# A minibinder against Marispirochaeta glutamyl-tRNA amidotransferase

The target is glutamyl-tRNA amidotransferase from Marispirochaeta, or possibly one domain of it: MPTVQEYQKQRMLIRKSDPRRADVLGLILDTAKKAAKEENRETTEADFIAAVKKQIKAMEKTVELVQANNGDTSSQVAEIAIMREYLPPMMSEKELNAAIDRILAEFPEEERIKKNQGKFMGRLKVLGDSVDMGMAARILSGKLG

The starting binder has 93 residues: MSSSILDYIERSLSRILSLLEAGDVEGALREYRILRDRLMREYGGKLPPENEERFLRTIKVVERVIKASGEIDMRHIRRLKKMIYEAFRKALS

Here is the predicted structure of the unmutated complex.
Amino acid sequence: MPTVQEYQKQRMLIRKSDPRRADVLGLILDTAKKAAKEENRETTEADFIAAVKKQIKAMEKTVELVQANNGDTSSQVAEIAIMREYLPPMMSEKELNAAIDRILAEFPEEERIKKNQGKFMGRLKVLGDSVDMGMAARILSGKLG
Amino acid sequence: MSSSILDYIERSLSRILSLLEAGDVEGALREYRILRDRLMREYGGKLPPENEERFLRTIKVVERVIKASGEIDMRHIRRLKKMIYEAFRKALS
């Protein structure tokens, strides 16, 4: 995954050739830097990913407001698509199944029960933003009976 | 419809935007209520049905933008302000 500095360089390099992407990237970087500055530390890649997610949520709210005014949402939808490109790739269903199996294998078979599903979901959350938690819950539920 | 009401709307929306930039959501809501009350008094129930629908919808959207302002970047709020002004212009033309 590129560093925050590499994203900043990308933004500067594409400013004229792809101004929409440059604007989106600038918004993400500004958001990430503000979050880190509030804690008196350098901006991390985790701050960048959190900023991407925050900006997608904000843009989805903007889509709702544009729709409420019967406006054209195509610009906002395009910006959301660009933002999603900066998220880590999601695990495939096959990869997620394998990850769940590896986590379950760390526990005695008698602990692999639905009562413990929250514990296993917590372990999956540690793997980070590449995990679709809804898909994980469905797969895990099926494995635990 | 007089261009003076559109000038009033633009100035009112600009004041609201400035208040949001300053973080004064309550001030922005007060300005919204003044704007809404004047527009409803002068035009409420007096427009053709299609225009009335757009007019009422646009008034509601102003409040929603103000209340959502903490969740949306100011550059997007500025773009929403332009959309709102054009919607008023169309509704009152």
């Amino acid at each position: 995954m590129p560093t925050v500095q590499e994203y900043q360089k990308q933004r500067m390099l594409i400013r004229k050739s792809d101004p929409r992407r440059a604007d989106v990237l600038g918004l993400i970087l500004d958001t990430a830097k503000k979050a880190a500055k509030e804690e008196n530390r350098e901006t991390t890649e985790a701050d960048f990913i959190a900023a991407v997610k925050k900006q997608i949520k904000a843009m989805e709210k903007t889509v709702e407001l544009v729709q409420a005014n019967n406006g054209d949402t195509s610009s906002q939808v395009a910006e959301i698509a660009i933002m999603r490109e900066y998220l880590p790739p999601m695990m495939s269903e096959k990869e997620l199944n394998a990850a769940i199996d590896r986590i379950l294998a760390e526990f005695p078979e008698e602990e692999r029960i639905k009562k413990n599903q929250g514990k296993f979901m917590g372990r999956l959350k540690v793997l980070g933003d590449s995990v679709d938690m809804g898909m994980a819950a469905r797969i895990l539920s099926g494995k635990l009976g | 419809m007089s261009s003076s009401i559109l000038d009033y709307i633009e100035r009112s929306l600009s004041r609201i935007l400035s208040l949001l930039e300053a973080g004064d959501v309550e001030g922005a809501l007060r300005e919204y209520r003044i704007l809404r009350d004047r527009l409803m008094r002068e035009y409420g129930g007096k427009l053709p049905p299609e225009n009335e629908e757009r007019f009422l919808r646009t008034i509601k959207v102003v409040e929603r933008v103000i209340k959502a302002s903490g969740e949306i970047d100011m550059r997007h709020i500025r773009r929403l302000k332009k959309m709102i002004y054009e919607a008023f212009r169309k509704a009152l033309s």

The site is mostly helical. The binder's helix 3 lies along target Lys61, Leu65, Ala68, Asn69 and Asn70. Helix 4 covers target Met59, Thr62, Leu65 and Val66, and sends arginines to target Asp30 and Glu79. The loop between these helices touches target Leu27 and Lys61.

All structures and binding effects here are computed rather than measured, so they may be mistaken. Each round makes one swap in the baseline, the best binder so far.

## Helices 3 and 4 and their junction

Round 1 swaps histidine 76 to methionine, which is predicted to be deleterious. His76, early in helix 4, rests against target Met59. The variant cannot be placed reliably on the target, so its contacts offer no explanation.

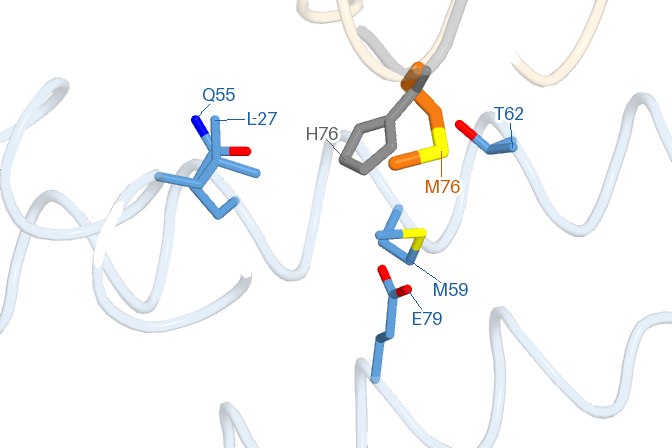
Histidine 76 to methionine, with the old side chain in gray, the new one in orange, and target Leu27, Gln55, Met59, Thr62 and Glu79 in blue. Throughout, dashed lines are the polar contacts of just the one model drawn; the text counts only contacts that most of the models share.

In round 2, aspartate 73 to threonine is also predicted to be deleterious. Asp73 sits in the loop against target Leu27, and with threonine the binding mode becomes uncertain. Losing the charge or adding a branch near the backbone might unsettle the turn.

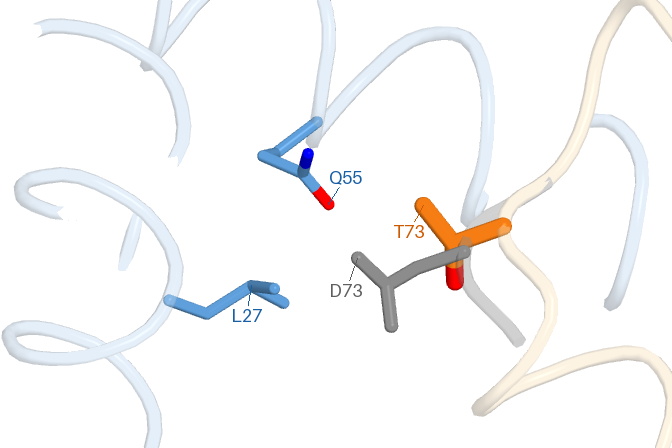
Aspartate 73 to threonine, beside target Leu27 and Gln55.

Round 3 takes threonine 58 to leucine, with a strongly deleterious predicted effect. Thr58 on helix 3 hydrogen-bonds to target Asn69. Leucine is larger and has no hydroxyl to offer that amide, which may be why no convincing complex emerges.

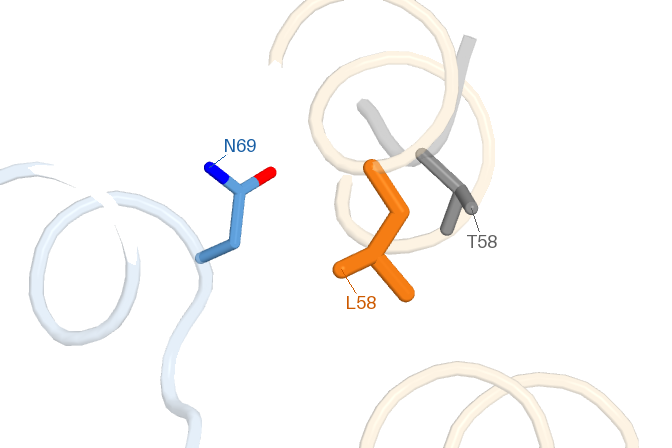
Threonine 58 to leucine, beside target Asn69.

Arginine 57 to tyrosine, in round 4, is predicted to be strongly deleterious. Arg57 lies across target Ala68, Asn69 and Asn70, where the target helix gives way to a loop. The variant has no dependable placement, perhaps because a rigid ring cannot follow that surface as a flexible chain does.

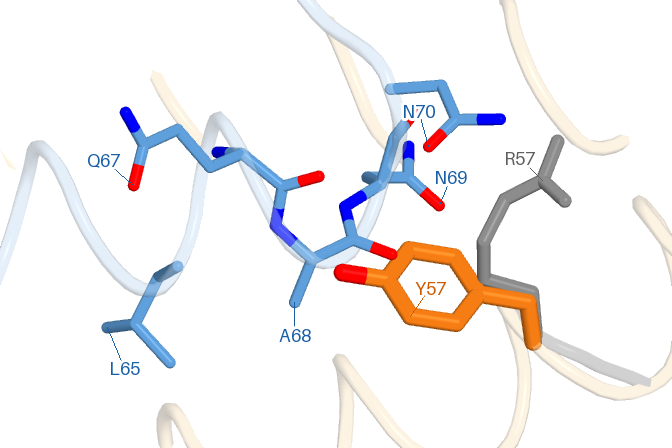
Arginine 57 to tyrosine, overlaid on the earlier design's pose, near target Ala68, Asn69 and Asn70.

For round 5, arginine 75 to glutamate, the prediction is deleterious. Arg75 on helix 4 touches target Leu27 and forms a salt bridge with target Asp30. Glutamate leaves the docking unresolved, plausibly because it brings one acid close to another.

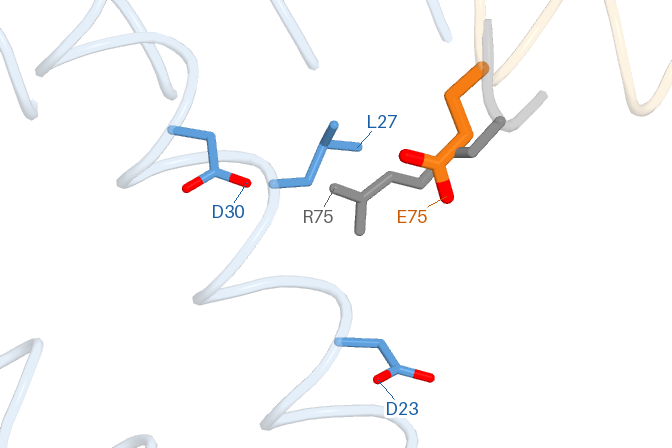
Arginine 75 to glutamate, with target Asp23, Leu27 and Asp30.

Round 6 changes leucine 80 to glutamine and is predicted to be strongly deleterious. Leu80 on helix 4 nestles against target Thr62 and Leu65, in the middle of the site. The variant finds no clear seat, and the likely cost is burying a polar amide against largely nonpolar surface.

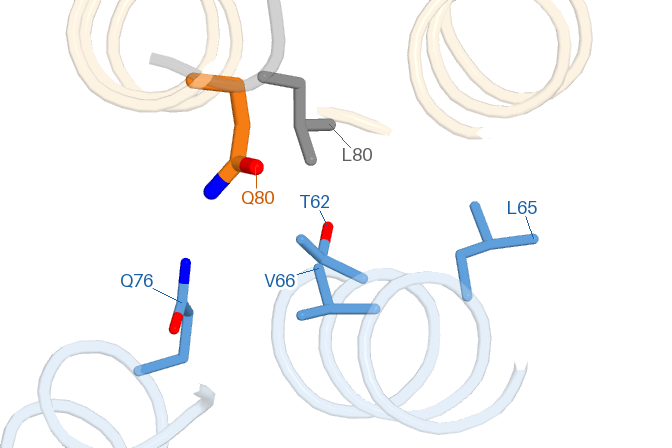
Leucine 80 to glutamine, among target Thr62, Leu65, Val66 and Gln76.

Aspartate 73 to serine, in round 7, is predicted to be deleterious. The loop contact with target Leu27 again gives way to an uncertain complex. Serine is unbranched, so branching cannot explain both swaps here, and the missing carboxylate is the likelier common cause.

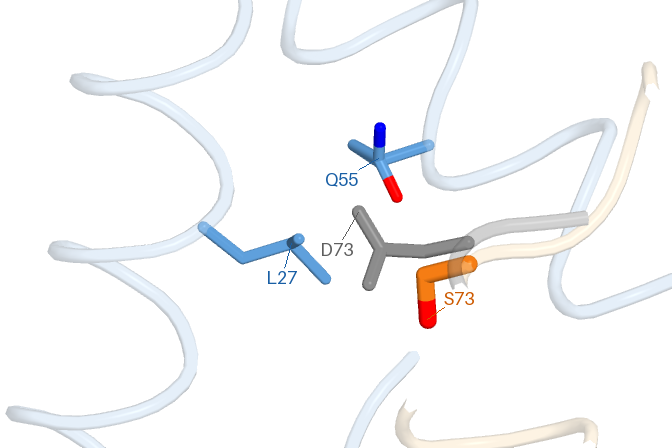
Aspartate 73 to serine, beside target Leu27 and Gln55.

Round 8 swaps arginine 79 to histidine, and the computed effect is deleterious. From helix 4, Arg79 hydrogen-bonds to target Ser75 and pairs with target Glu79. Histidine, shorter and mostly uncharged, probably cannot do both, though its placement is too doubtful to tell.

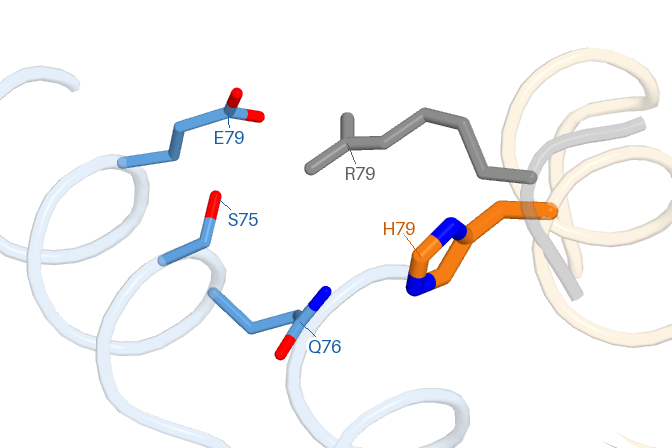
Arginine 79 to histidine, with target Ser75, Gln76 and Glu79.

In round 9, leucine 80 to lysine is predicted to be strongly deleterious. No trustworthy arrangement replaces the leucine's packing against target Thr62 and Leu65. Together with the glutamine result, this suggests that the patch needs a hydrophobic partner.

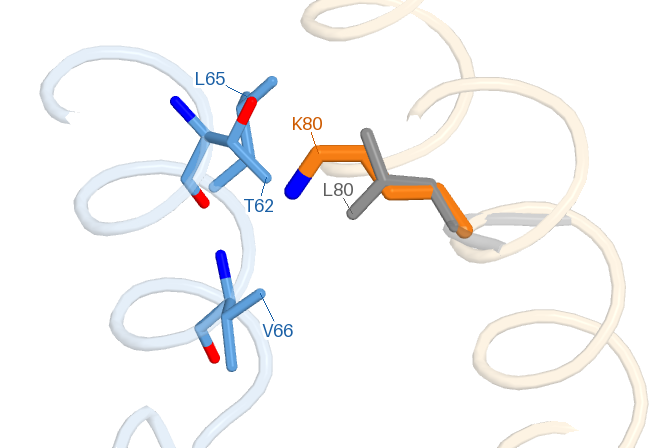
Leucine 80 to lysine, overlaid on the earlier design's pose, with target Thr62, Leu65 and Val66.

Round 10, arginine 79 to tryptophan, gives a deleterious prediction. The arginine's links to target Ser75 and Glu79 give way to an ill-defined complex. Neither a small ring nor a large one substitutes, so charge and flexible reach probably matter more than bulk. The baseline is still the starting design.

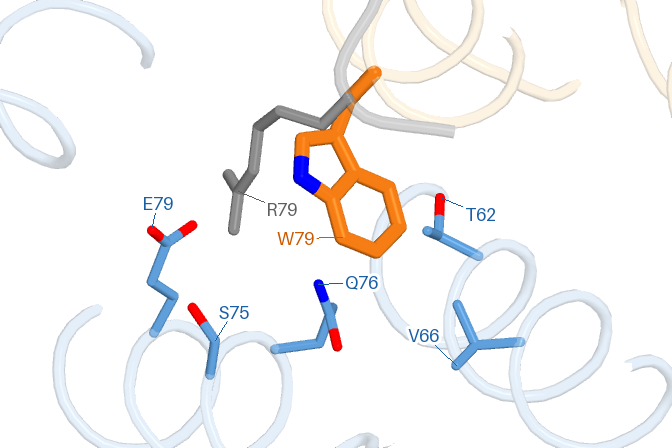
Arginine 79 to tryptophan, with target Thr62, Val66, Ser75, Gln76 and Glu79.

## The loop and the helix 3 edge

Round 11 swaps isoleucine 72 to leucine, which is predicted to be strongly beneficial. In the loop, Ile72 touches target Lys61, while Leu72 keeps that contact and also reaches target Leu65. Elsewhere, binder Asp73 leaves target Leu27 and hydrogen-bonds to target Gln55, and binder Arg79 loses its hydrogen bond to target Ser75.

Moving the branch one carbon out from the backbone changes shape without adding bulk, and may let the loop settle better against the target helix. Leu72 joins the baseline.

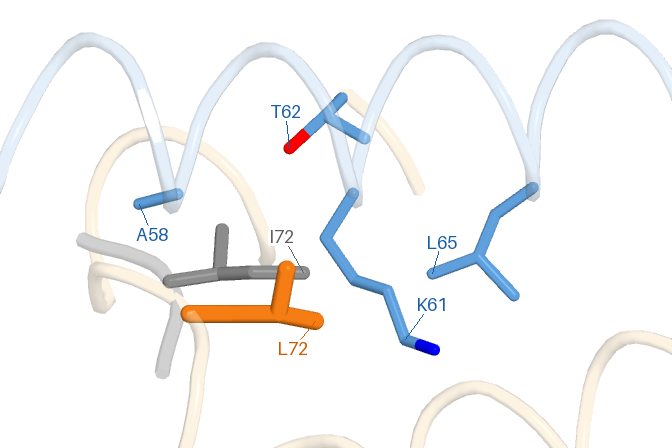
Isoleucine 72 to leucine, with target Ala58, Lys61, Thr62 and Leu65.

Against this new baseline, arginine 57 to leucine in round 12 is predicted to be deleterious. Leucine touches target Ala68, Asn69 and Asn70 just as arginine does, so the contacts do not explain the loss. Arginine's length or charge may suit this polar edge better than either replacement, and it stays.

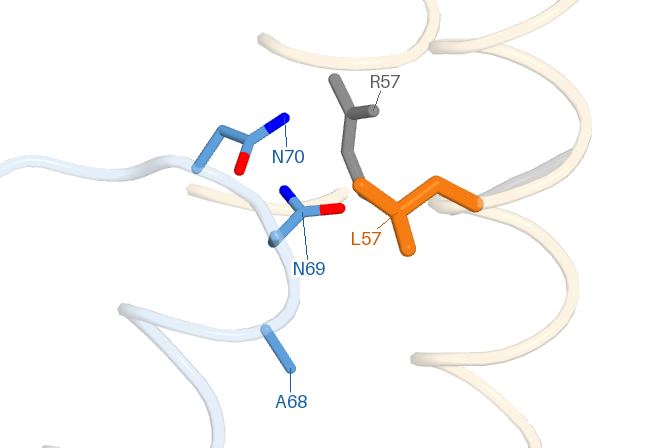
Arginine 57 to leucine, beside target Ala68, Asn69 and Asn70.

## The start of helix 4

Round 13 takes arginine 75 to aspartate, with a deleterious predicted effect. Aspartate keeps the contact with target Leu27 but loses the salt bridge to target Asp30. As with glutamate, a negative charge seems poorly suited to this acidic neighborhood.

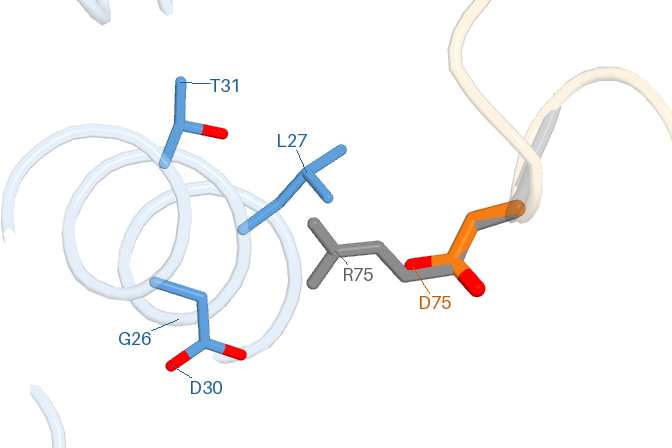
Arginine 75 to aspartate, with target Gly26, Leu27, Asp30 and Thr31.

Round 14 swaps histidine 76 to methionine, and the prediction is beneficial. In this baseline, His76 hydrogen-bonds to target Gln55 and lies against target Ala58 and Met59. Methionine gives up the hydrogen bond and keeps the packing, presumably because a pliable nonpolar chain fits those residues well.

The same swap is predicted to be deleterious in round 1, and the two backgrounds differ only at position 72. Its value therefore depends on Leu72, perhaps through the way the loop seats helix 4. Met76 is carried forward.

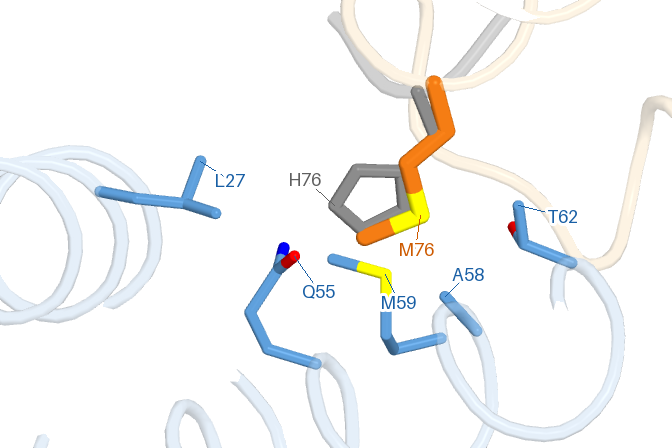
Histidine 76 to methionine, with target Leu27, Gln55, Ala58, Met59 and Thr62.

Arginine 75 to tyrosine, in round 15, is predicted to be beneficial. By now Arg75 touches target Leu27 without bridging to target Asp30, so there may be little to lose. Tyrosine keeps that packing and adds a hydrogen bond to target Glu79. Unlike the acids tried here, it offers a ring to the leucine and a neutral donor to the carboxylate, which could explain the gain. Tyr75 enters the baseline.

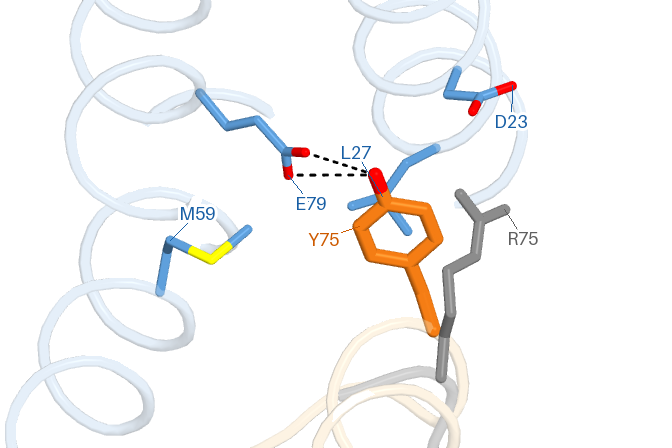
Arginine 75 to tyrosine, with target Asp23, Leu27, Met59 and Glu79.

## Helix 4 near target Asn69

Round 16 changes methionine 83 to isoleucine and is predicted to be strongly deleterious. Met83 fits against target Val66 and Asn69, whereas isoleucine only grazes target Val66 and Gln76. Binder Arg64 picks up a contact with target Leu65, which does not compensate. The shorter, branched side chain probably lacks the necessary reach, and Met83 stays.

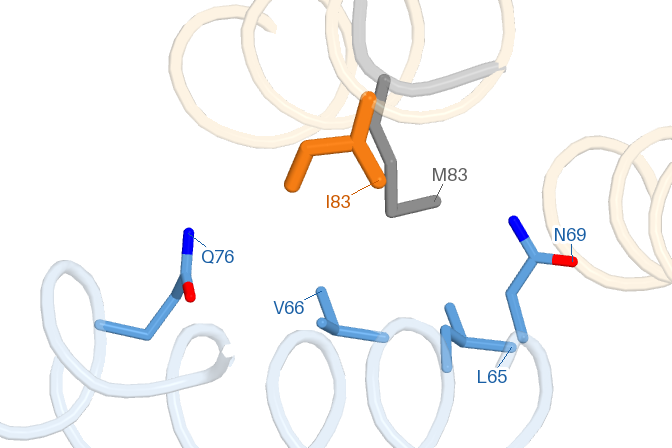
Methionine 83 to isoleucine, with target Leu65, Val66, Asn69 and Gln76.

In round 17, alanine 87 to methionine has a strongly deleterious predicted effect. Ala87 just brushes target Asn69, and with methionine the binder can no longer be positioned with confidence. A light contact need not mean spare room: the longer chain may crowd an asparagine already surrounded by binder Thr58, Val61 and Met83.

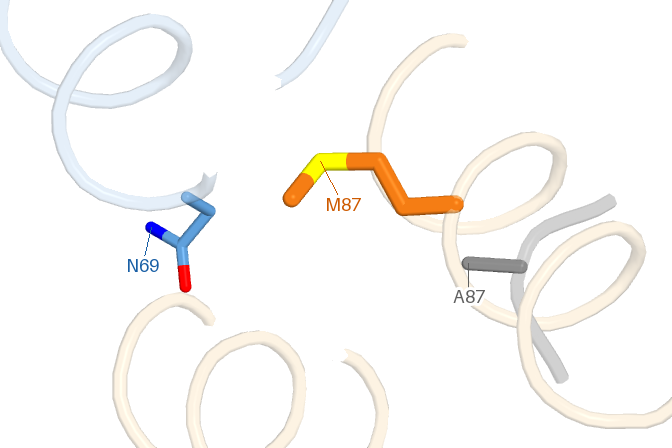
Alanine 87 to methionine, beside target Asn69.

## The whole interface

The best design comes from round 15 and carries Leu72, Tyr75 and Met76. Together these swaps are predicted to be strongly beneficial relative to the start, and the interface is modelled with confidence.

Its sequence is: MSSSILDYIERSLSRILSLLEAGDVEGALREYRILRDRLMREYGGKLPPENEERFLRTIKVVERVIKASGELDMYMIRRLKKMIYEAFRKALS

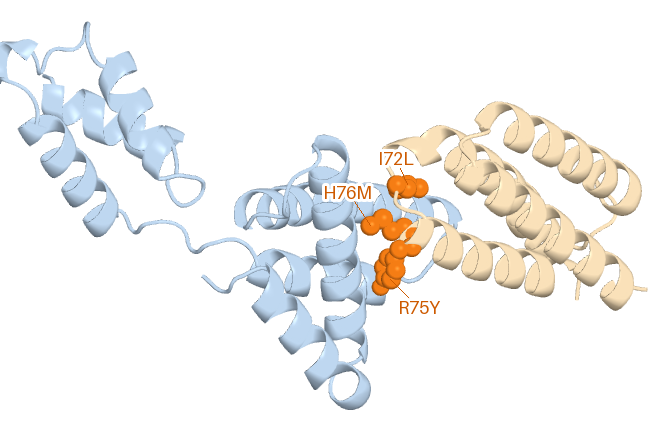
The final complex, with the target in pale blue, the binder in pale orange, and side chains that differ from the start as orange spheres.

The predictions favor a nonpolar stripe along binder helix 4, with Met76 on target Ala58 and Met59, Leu80 on target Thr62 and Leu65, and a long, unbranched Met83 on target Val66 and Asn69. In the loop they favor leucine at 72, without which Met76 is predicted to be deleterious. In the final model Leu72 touches target Lys61 but no longer Leu65, so that extra contact alone is unlikely to explain its benefit. On helix 3, Val61, Val65 and Ala68 add packing but remain untested.

Around this core, the predictions favor matched polar partners: binder Thr58 for target Asn69, binder Asp73 for target Gln55, binder Tyr75 for target Glu79, and binder Arg79 for target Glu79 and, once more, Ser75. Binder Arg57 covers the end of the target helix. They disfavor polar or charged residues at binder position 80, acids at 75, rings at 79, small hydroxyl side chains at 73, leucine or tyrosine at 57, isoleucine at 83, and added nonpolar bulk at 58 or 87.